# Substitutions in a nanobody against a Vibrionaceae CSD domain-containing protein

A site built from strands and short loops poses a mixed chemical problem: a binder must cover nonpolar side chains while accommodating the charged groups and polar backbone between them. Here that surface belonged to a CSD domain-containing protein from Vibrionaceae, and the binder was a 123-residue nanobody. All structures and changes in binding came from computation, not experiment.

Target sequence: MISHTGIIRSYNPTNRTGLITCDLGGDIRFFGANIASQGQPVSGSLVEFDMDDSSNSLQAVKIRFV

Starting nanobody: EVQLLESGGGEVQPGGSLRLSCAASGFTISDNVMSWYRQAPGKQREWVSTILVGGVTVYAESVKGRFTISRDNAKNTLYLQMSSLRAEDTAVYYCATTPRARRSRAGGGPDYWGQGTLVTVKP

Co-folded model of the target and the binder:
Amino acid sequence: MISHTGIIRSYNPTNRTGLITCDLGGDIRFFGANIASQGQPVSGSLVEFDMDDSSNSLQAVKIRFV
Amino acid sequence: EVQLLESGGGEVQPGGSLRLSCAASGFTISDNVMSWYRQAPGKQREWVSTILVGGVTVYAESVKGRFTISRDNAKNTLYLQMSSLRAEDTAVYYCATTPRARRSRAGGGPDYWGQGTLVTVKP
């Protein structure tokens, strides 16, 4: 998988879903379960992640705080 | 030595505009992720906007459509153009970065901060 950089734009801790704005532009959905680093997702956090399109929708996985 | 110096704050009426500047030294802003944060009295520091190395910009929902982050790489200076200002935008505004070679902790946010510049939007 190709690794990407982005910023957590939003995160809803109730349903554990959020959006990352990718360094190539555009937003990608993520789920809290796919965070591979220690720490909590907050808006403005810089992350590295992989894109996964193996399901019916594109999502960020293996999310790592930088 | 990394240094960040904000300027351009002041008093403004609701609906008004201000442009904040952040002069950077000790590193090249175009090689690093640059951010603006703000802190209102009695509140926690809040993320405002980020510009990524490739130039992609990201905004907190509370400022999207009203604020524009930009940079002038030749002057090594980060900007925040603020418009349609509201009373709730009153805060000390900080520019901030964690240069890639100087990361100190995961998920902890920026390691380097300016001294801040005060923006006051009159009621």
């Amino acid at each position: 998988m190709i690794s990407h950089t982005g910023i957590i734009r939003s995160y809803n801790p109730t349903n554990r879903t959020g959006l990352i704005t990718c360094d190539l532009g555009g937003d990608i959905r993520f789920f809290g379960a796919n965070i591979a680093s220690q720490g909590q997702p907050v808006s403005g956090s810089l992350v590295e992640f992989d894109m996964d399109d193996s399901s019916n929708s594109l999502q960020a996985v293996k999310i790592r705080f930088v | 030595e990394v240094q960040l110096l904000e300027s351009g704050g002041g008093e403004v009426q609701p609906g008004g505009s201000l442009r904040l500047s952040c002069a950077a030294s000790g590193f090249t802003i175009s090689d690093n992720v640059m951010s603006w944060y703000r802190q209102a009295p009695g509140k926690q520091r809040e993320w405002v906007s980020t510009i990524l190395v490739g130039g992609v910009t990201v905004y907190a929902e509370s400022v999207k459509g009203r604020f524009t982050i930009s940079r002038d790489n030749a002057k090594n200076t980060l900007y925040l153009q603020m418009s349609s200002l509201r009373a709730e935008d009153t805060a000390v505004y900080y520019c901030a970065t964690t240069p890639r070679a100087r990361r100190s902790r995961a998920g902890g946010g920026p390691d380097y901060w300016g001294q801040g510049t005060l923006v006051t939007v009159k009621p």

In the starting model, binder residues W47, T50, L52 and V58 gathered around target I7, while binder V33 lay against target L46.

## Round 1: V56W

Binder V56, in CDR2, rested against target G25. Replacing it with tryptophan was predicted to weaken binding, so the starting design remained the running best. The variant could not be placed reliably on the target, perhaps because the indole was too bulky.

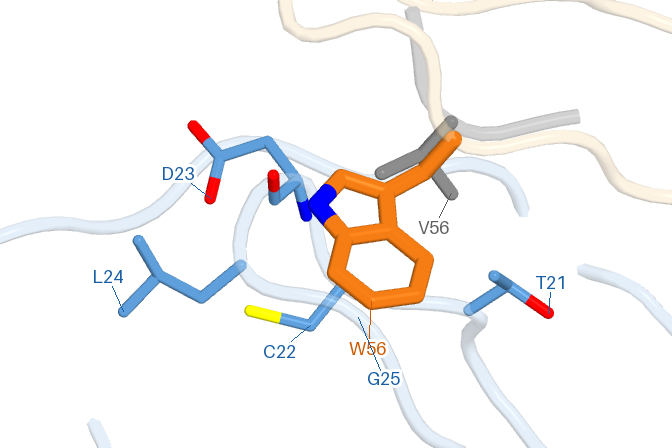
V56W near target T21 to G25, with the old side chain gray, the new one orange and target residues blue. Only one of the repeated predictions is pictured each time, with dashes for its possible hydrogen bonds; only those that persist from model to model count as bonds in the text.

## Round 2: G54I

Isoleucine replaced binder G54, a CDR2 residue without consistent target contact. The substitution was expected to reduce affinity and was dropped. No dependable binding pose emerged. A side chain branched so near the backbone may have strained the loop.

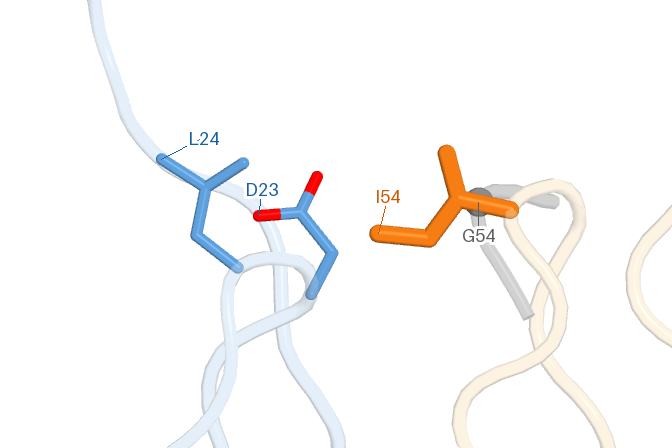
G54I beside target D23 and L24.

## Round 3: L52F/G107D

Binder L52, in CDR2, contacted target I7 and D23, while G107, in CDR3, grazed target F65. Together the substitutions were predicted to improve binding, and the pair entered the running best.

F52 kept the leucine's partners and added target G6 and C22, and D107 made a backbone hydrogen bond to target S45. Elsewhere, binder V56 reached target L24 and binder G108 formed a main-chain hydrogen bond with target L46, although binder V33 lost touch with L46. The broad ring plausibly covered more surface, but neither substitution could be credited alone.

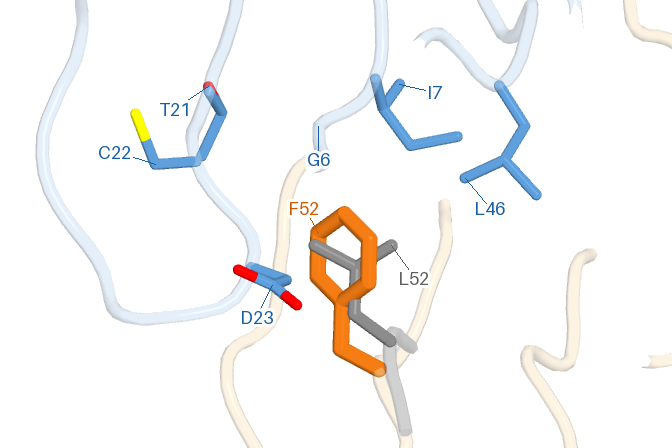
L52F among target G6, I7, T21, C22, D23 and L46.

## Round 4: T98D

Binder T98, in CDR3, only brushed target L46. Aspartate there was predicted to impair binding severely and was not kept. The model settled on no clear pose. A carboxylate beside leucine would probably lose water without gaining a polar partner.

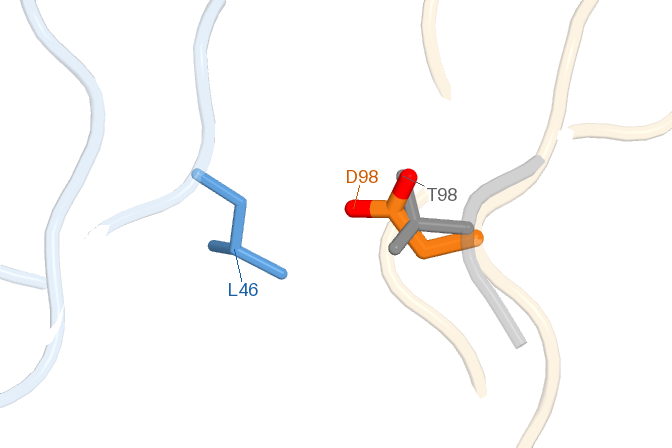
T98D near target L46, with the variant laid onto the earlier design's pose.

## Round 5: G54L

Binder G54, still without a steady partner, was changed to leucine. Predicted binding was essentially unchanged, and glycine stayed. L54 made only glancing contact with target L24. Leucine branches farther from the backbone than isoleucine, which may explain why the loop tolerated it better.

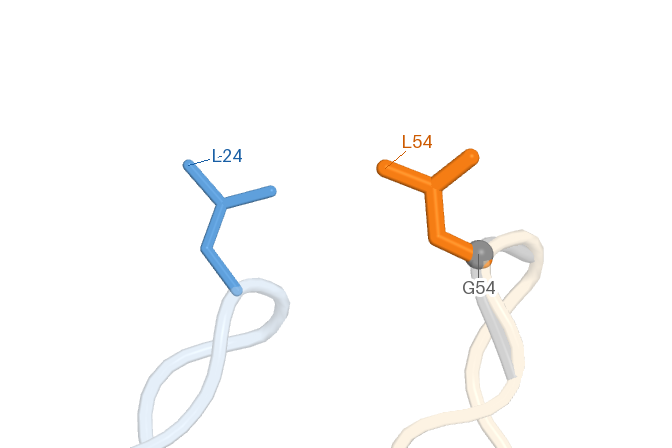
G54L beside target L24.

## Round 6: A106G

Binder A106, in CDR3, lightly touched target Q38 and F65. Removing its methyl group was predicted to strengthen binding greatly, and G106 was carried forward.

The glycine itself merely skimmed target F65 and V66, but binder G108 gained a main-chain hydrogen bond with V66. The benefit was probably indirect: glycine permits backbone angles that alanine disfavors, which could have let the loop align with the target's backbone.

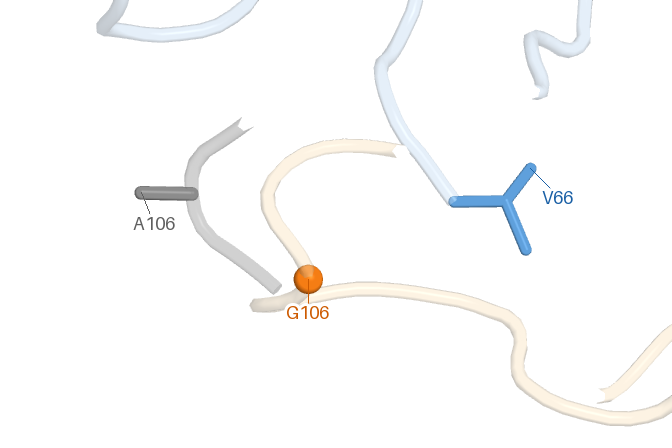
A106G near target V66, with the old binder laid onto the new pose.

## Round 7: G108D

Aspartate replaced binder G108, whose backbone was hydrogen-bonded to those of target L46 and V66. This was expected to reduce affinity sharply, and the running best stood. D108 had no lasting target contact, and binder F52 lost target C22. Either the bulk or the charge may have displaced CDR3, with effects reaching CDR2.

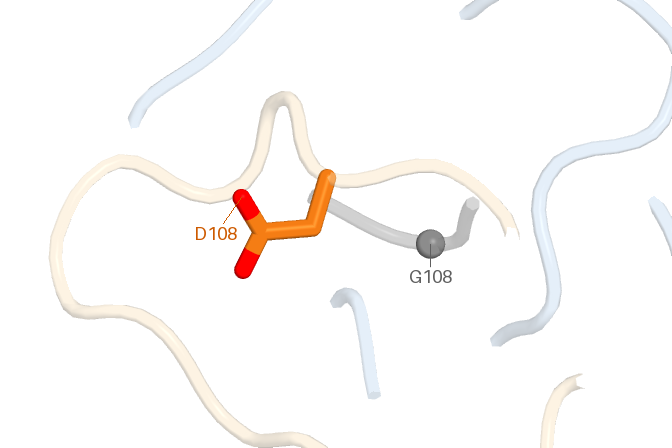
G108D, with the old binder laid onto the new pose and no target residue close enough to draw.

## Round 8: G108Q

The same glycine, paired with target L46 and V66, became glutamine. Binding was predicted to weaken greatly, so the substitution was discarded. Q108 lost the backbone pairing and only grazed target F65, while binder F52 again left target C22. Since glutamine is neutral, charge alone seemed unlikely to explain the losses here.

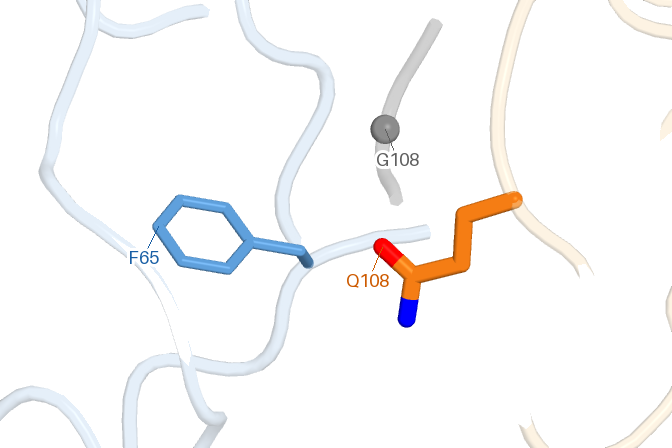
G108Q near target F65, with the old binder laid onto the new pose.

## Round 9: V56I

Binder V56 now lay along target D23, L24 and G25. Isoleucine was expected to leave affinity about the same, and valine was retained. I56 touched the same residues, and binder R102 picked up target V66 without evident benefit. The position apparently had room for an extra carbon, though not for tryptophan.

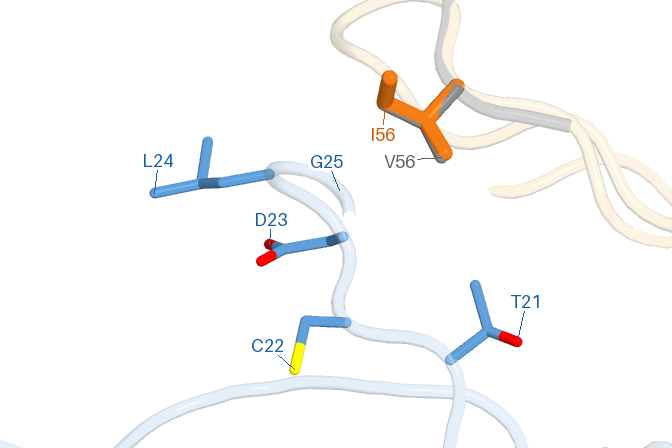
V56I alongside target T21 to G25.

## Round 10: G108S

Serine was tried in place of binder G108, the backbone partner of target L46 and V66. It was predicted to impair binding markedly and was set aside. S108 held no stable contact, and binder F52 lost target C22. Even a small side chain seemed incompatible with the close approach or backbone shape that glycine allowed.

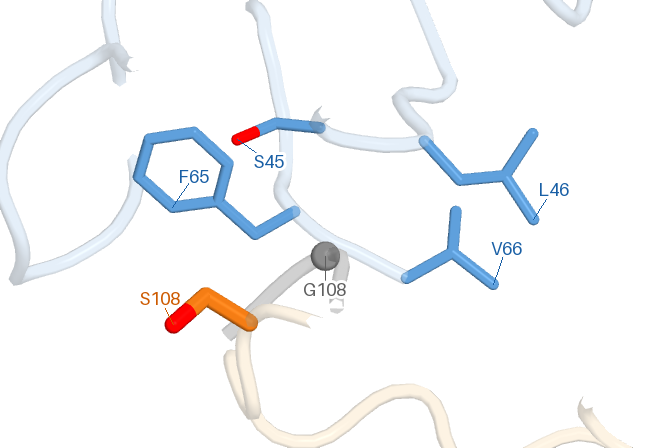
G108S near target S45, L46, F65 and V66.

## Round 11: T98W

In the running best, binder T98 had no consistent target contact. Tryptophan there was expected to enhance affinity, and it was adopted.

W98 settled against target L46, and binder framework residue Y37 gained a hydrogen bond to the backbone of target G44. A large, mostly nonpolar ring probably bridged the gap to the leucine, a reading consistent with the poor result for aspartate.

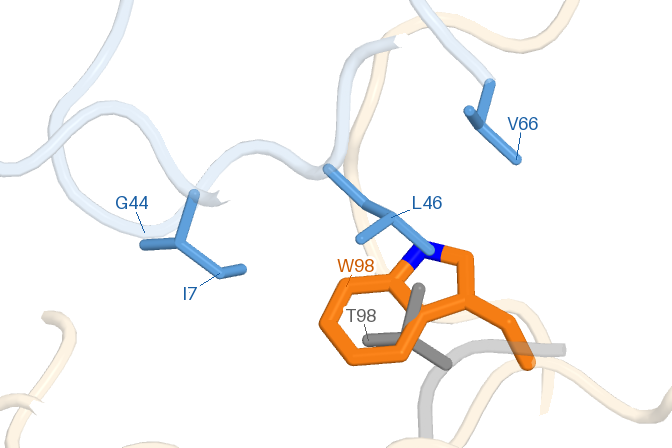
T98W among target I7, G44, L46 and V66.

## Round 12: F52R

Arginine replaced binder F52, which covered target G6, I7, C22 and D23. The change was predicted to weaken binding substantially, and phenylalanine stayed. The variant's placement was uncertain. Although D23 offered a possible salt bridge, losing the ring and putting a charge beside I7 likely cost more.

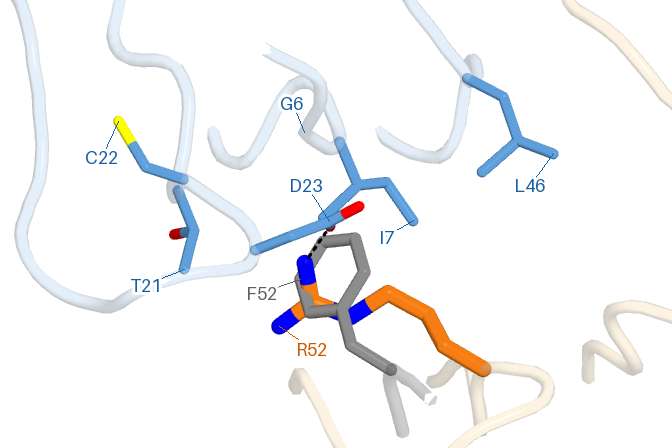
F52R among target G6, I7, T21, C22, D23 and L46.

## Round 13: D107E

Binder D107 by now made only faint contact with target S45, F65 and V66. Lengthening it to glutamate was predicted to impair binding, so aspartate was kept.

E107 brushed target Q38, G39 and F65. Binder G108 lost its hydrogen bonds to target L46 and V66, and binder G109 paired with V66 instead. Binder Y37 also lost its bond to target G44, while binder W98 gained contact with target S45. The longer side chain seemed to shift the loop into a less favorable register.

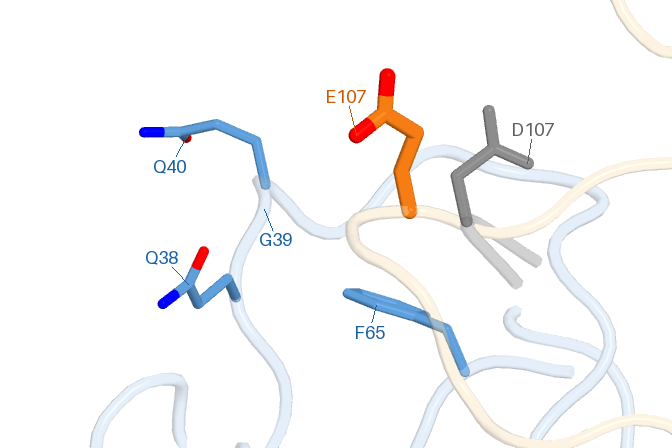
D107E near target Q38, G39, Q40 and F65.

## Round 14: F52L/W98T

The starting residues were restored at binder F52, which contacted target G6, I7, C22 and D23, and at W98, which contacted target L46. This was expected to reduce affinity greatly, and the running best was unchanged.

L52 reached only I7 and D23, though T98 still met L46. Binder Y37 lost its bond to target G44, and binder V56 lost target L24. The result suggested that aromatic coverage mattered, without separating each ring's share.

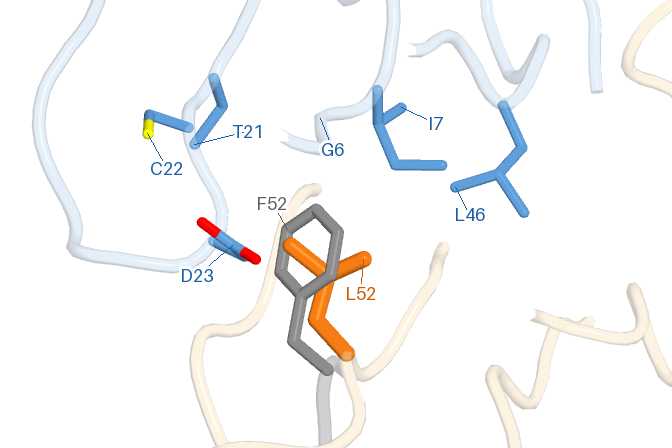
F52L among target G6, I7, T21, C22, D23 and L46.

## Round 15: V33I/F52Y

Binder V33, in CDR1, was back against target L46, and F52 covered target G6, I7, C22 and D23. The combined substitutions were predicted to weaken binding considerably, and neither was kept.

I33 still touched L46. Y52 retained the ring's contacts, added target T21 and hydrogen-bonded to the backbones of I7 and T21. Binder W98 gained target I7, while binder V56 lost target D23. These contacts did not explain so large a loss. Burying a hydroxyl or crowding position 33 might have contributed.

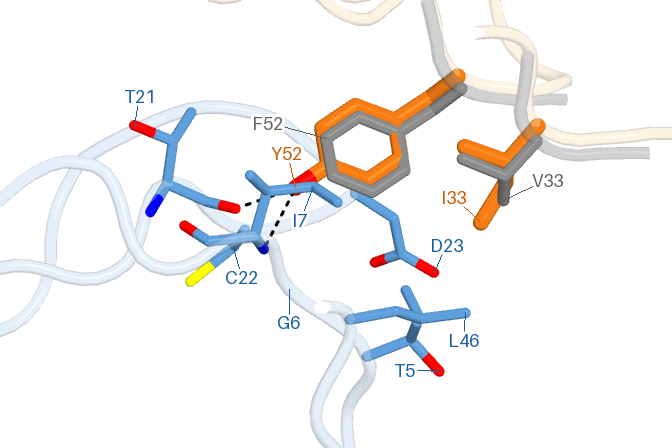
V33I/F52Y near target T5 to I7, T21 to D23 and L46.

## Round 16: G108P

Proline replaced binder G108, still hydrogen-bonded to target L46 and V66. It was predicted to impair binding heavily, and glycine remained. P108 made a backbone hydrogen bond to target S45 and leaned on target F65, but the original pairing disappeared. Proline lacks an amide hydrogen, which probably compounded the difficulty seen with every other side chain tried here.

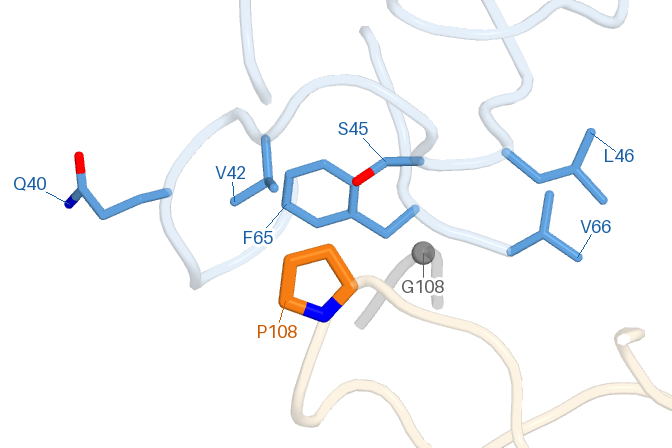
G108P near target Q40, V42, S45, L46, F65 and V66.

## Round 17: T50E

Binder T50, in CDR2, sat against target I7. Glutamate was expected to reduce affinity steeply and was rejected. No trustworthy pose was found, plausibly because a charge had entered the largely nonpolar cluster around I7.

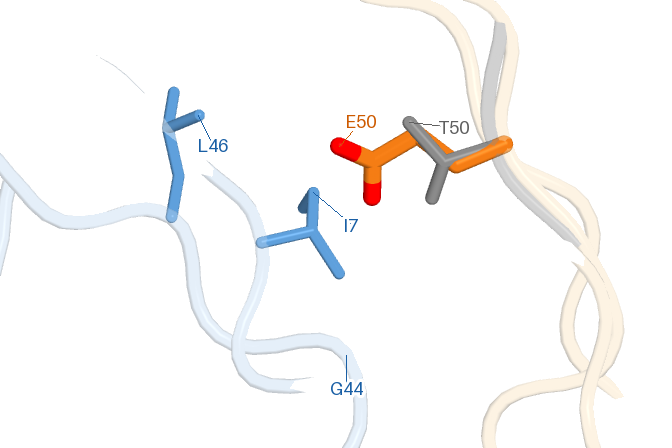
T50E near target I7, G44 and L46, with the variant laid onto the earlier design's pose.

## The resulting design: L52F/T98W/A106G/G107D

The design from round 11 was the best overall. It was predicted to bind far more strongly than the start, with a confidently modelled interface.

Final nanobody: EVQLLESGGGEVQPGGSLRLSCAASGFTISDNVMSWYRQAPGKQREWVSTIFVGGVTVYAESVKGRFTISRDNAKNTLYLQMSSLRAEDTAVYYCATWPRARRSRGDGGPDYWGQGTLVTVKP

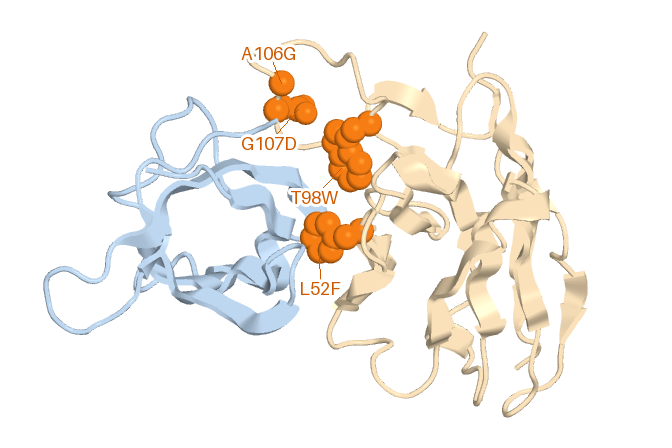
The whole final complex, with the target pale blue, the binder pale orange and side chains that differ from the start as orange spheres.

## What this target wants from a binder

The predictions favored uncharged, largely nonpolar cover over target I7 and L46. Binder W47, T50, F52 and V58 surrounded I7, while V33 and W98 met L46 and Y37 bonded to the backbone of target G44. Tryptophan at 98 helped on its own, whereas phenylalanine at 52 was compared with leucine only in paired substitutions. Valine or isoleucine suited binder position 56.

They also favored backbone pairing between CDR3 and target L46 and V66, with glycine at binder positions 106 and 108 and aspartate rather than glutamate between them.

In the binder, the predictions argued against any side chain at 108, charges at 50, 52 or 98, tryptophan at 56, isoleucine at 54 and the V33I/F52Y combination.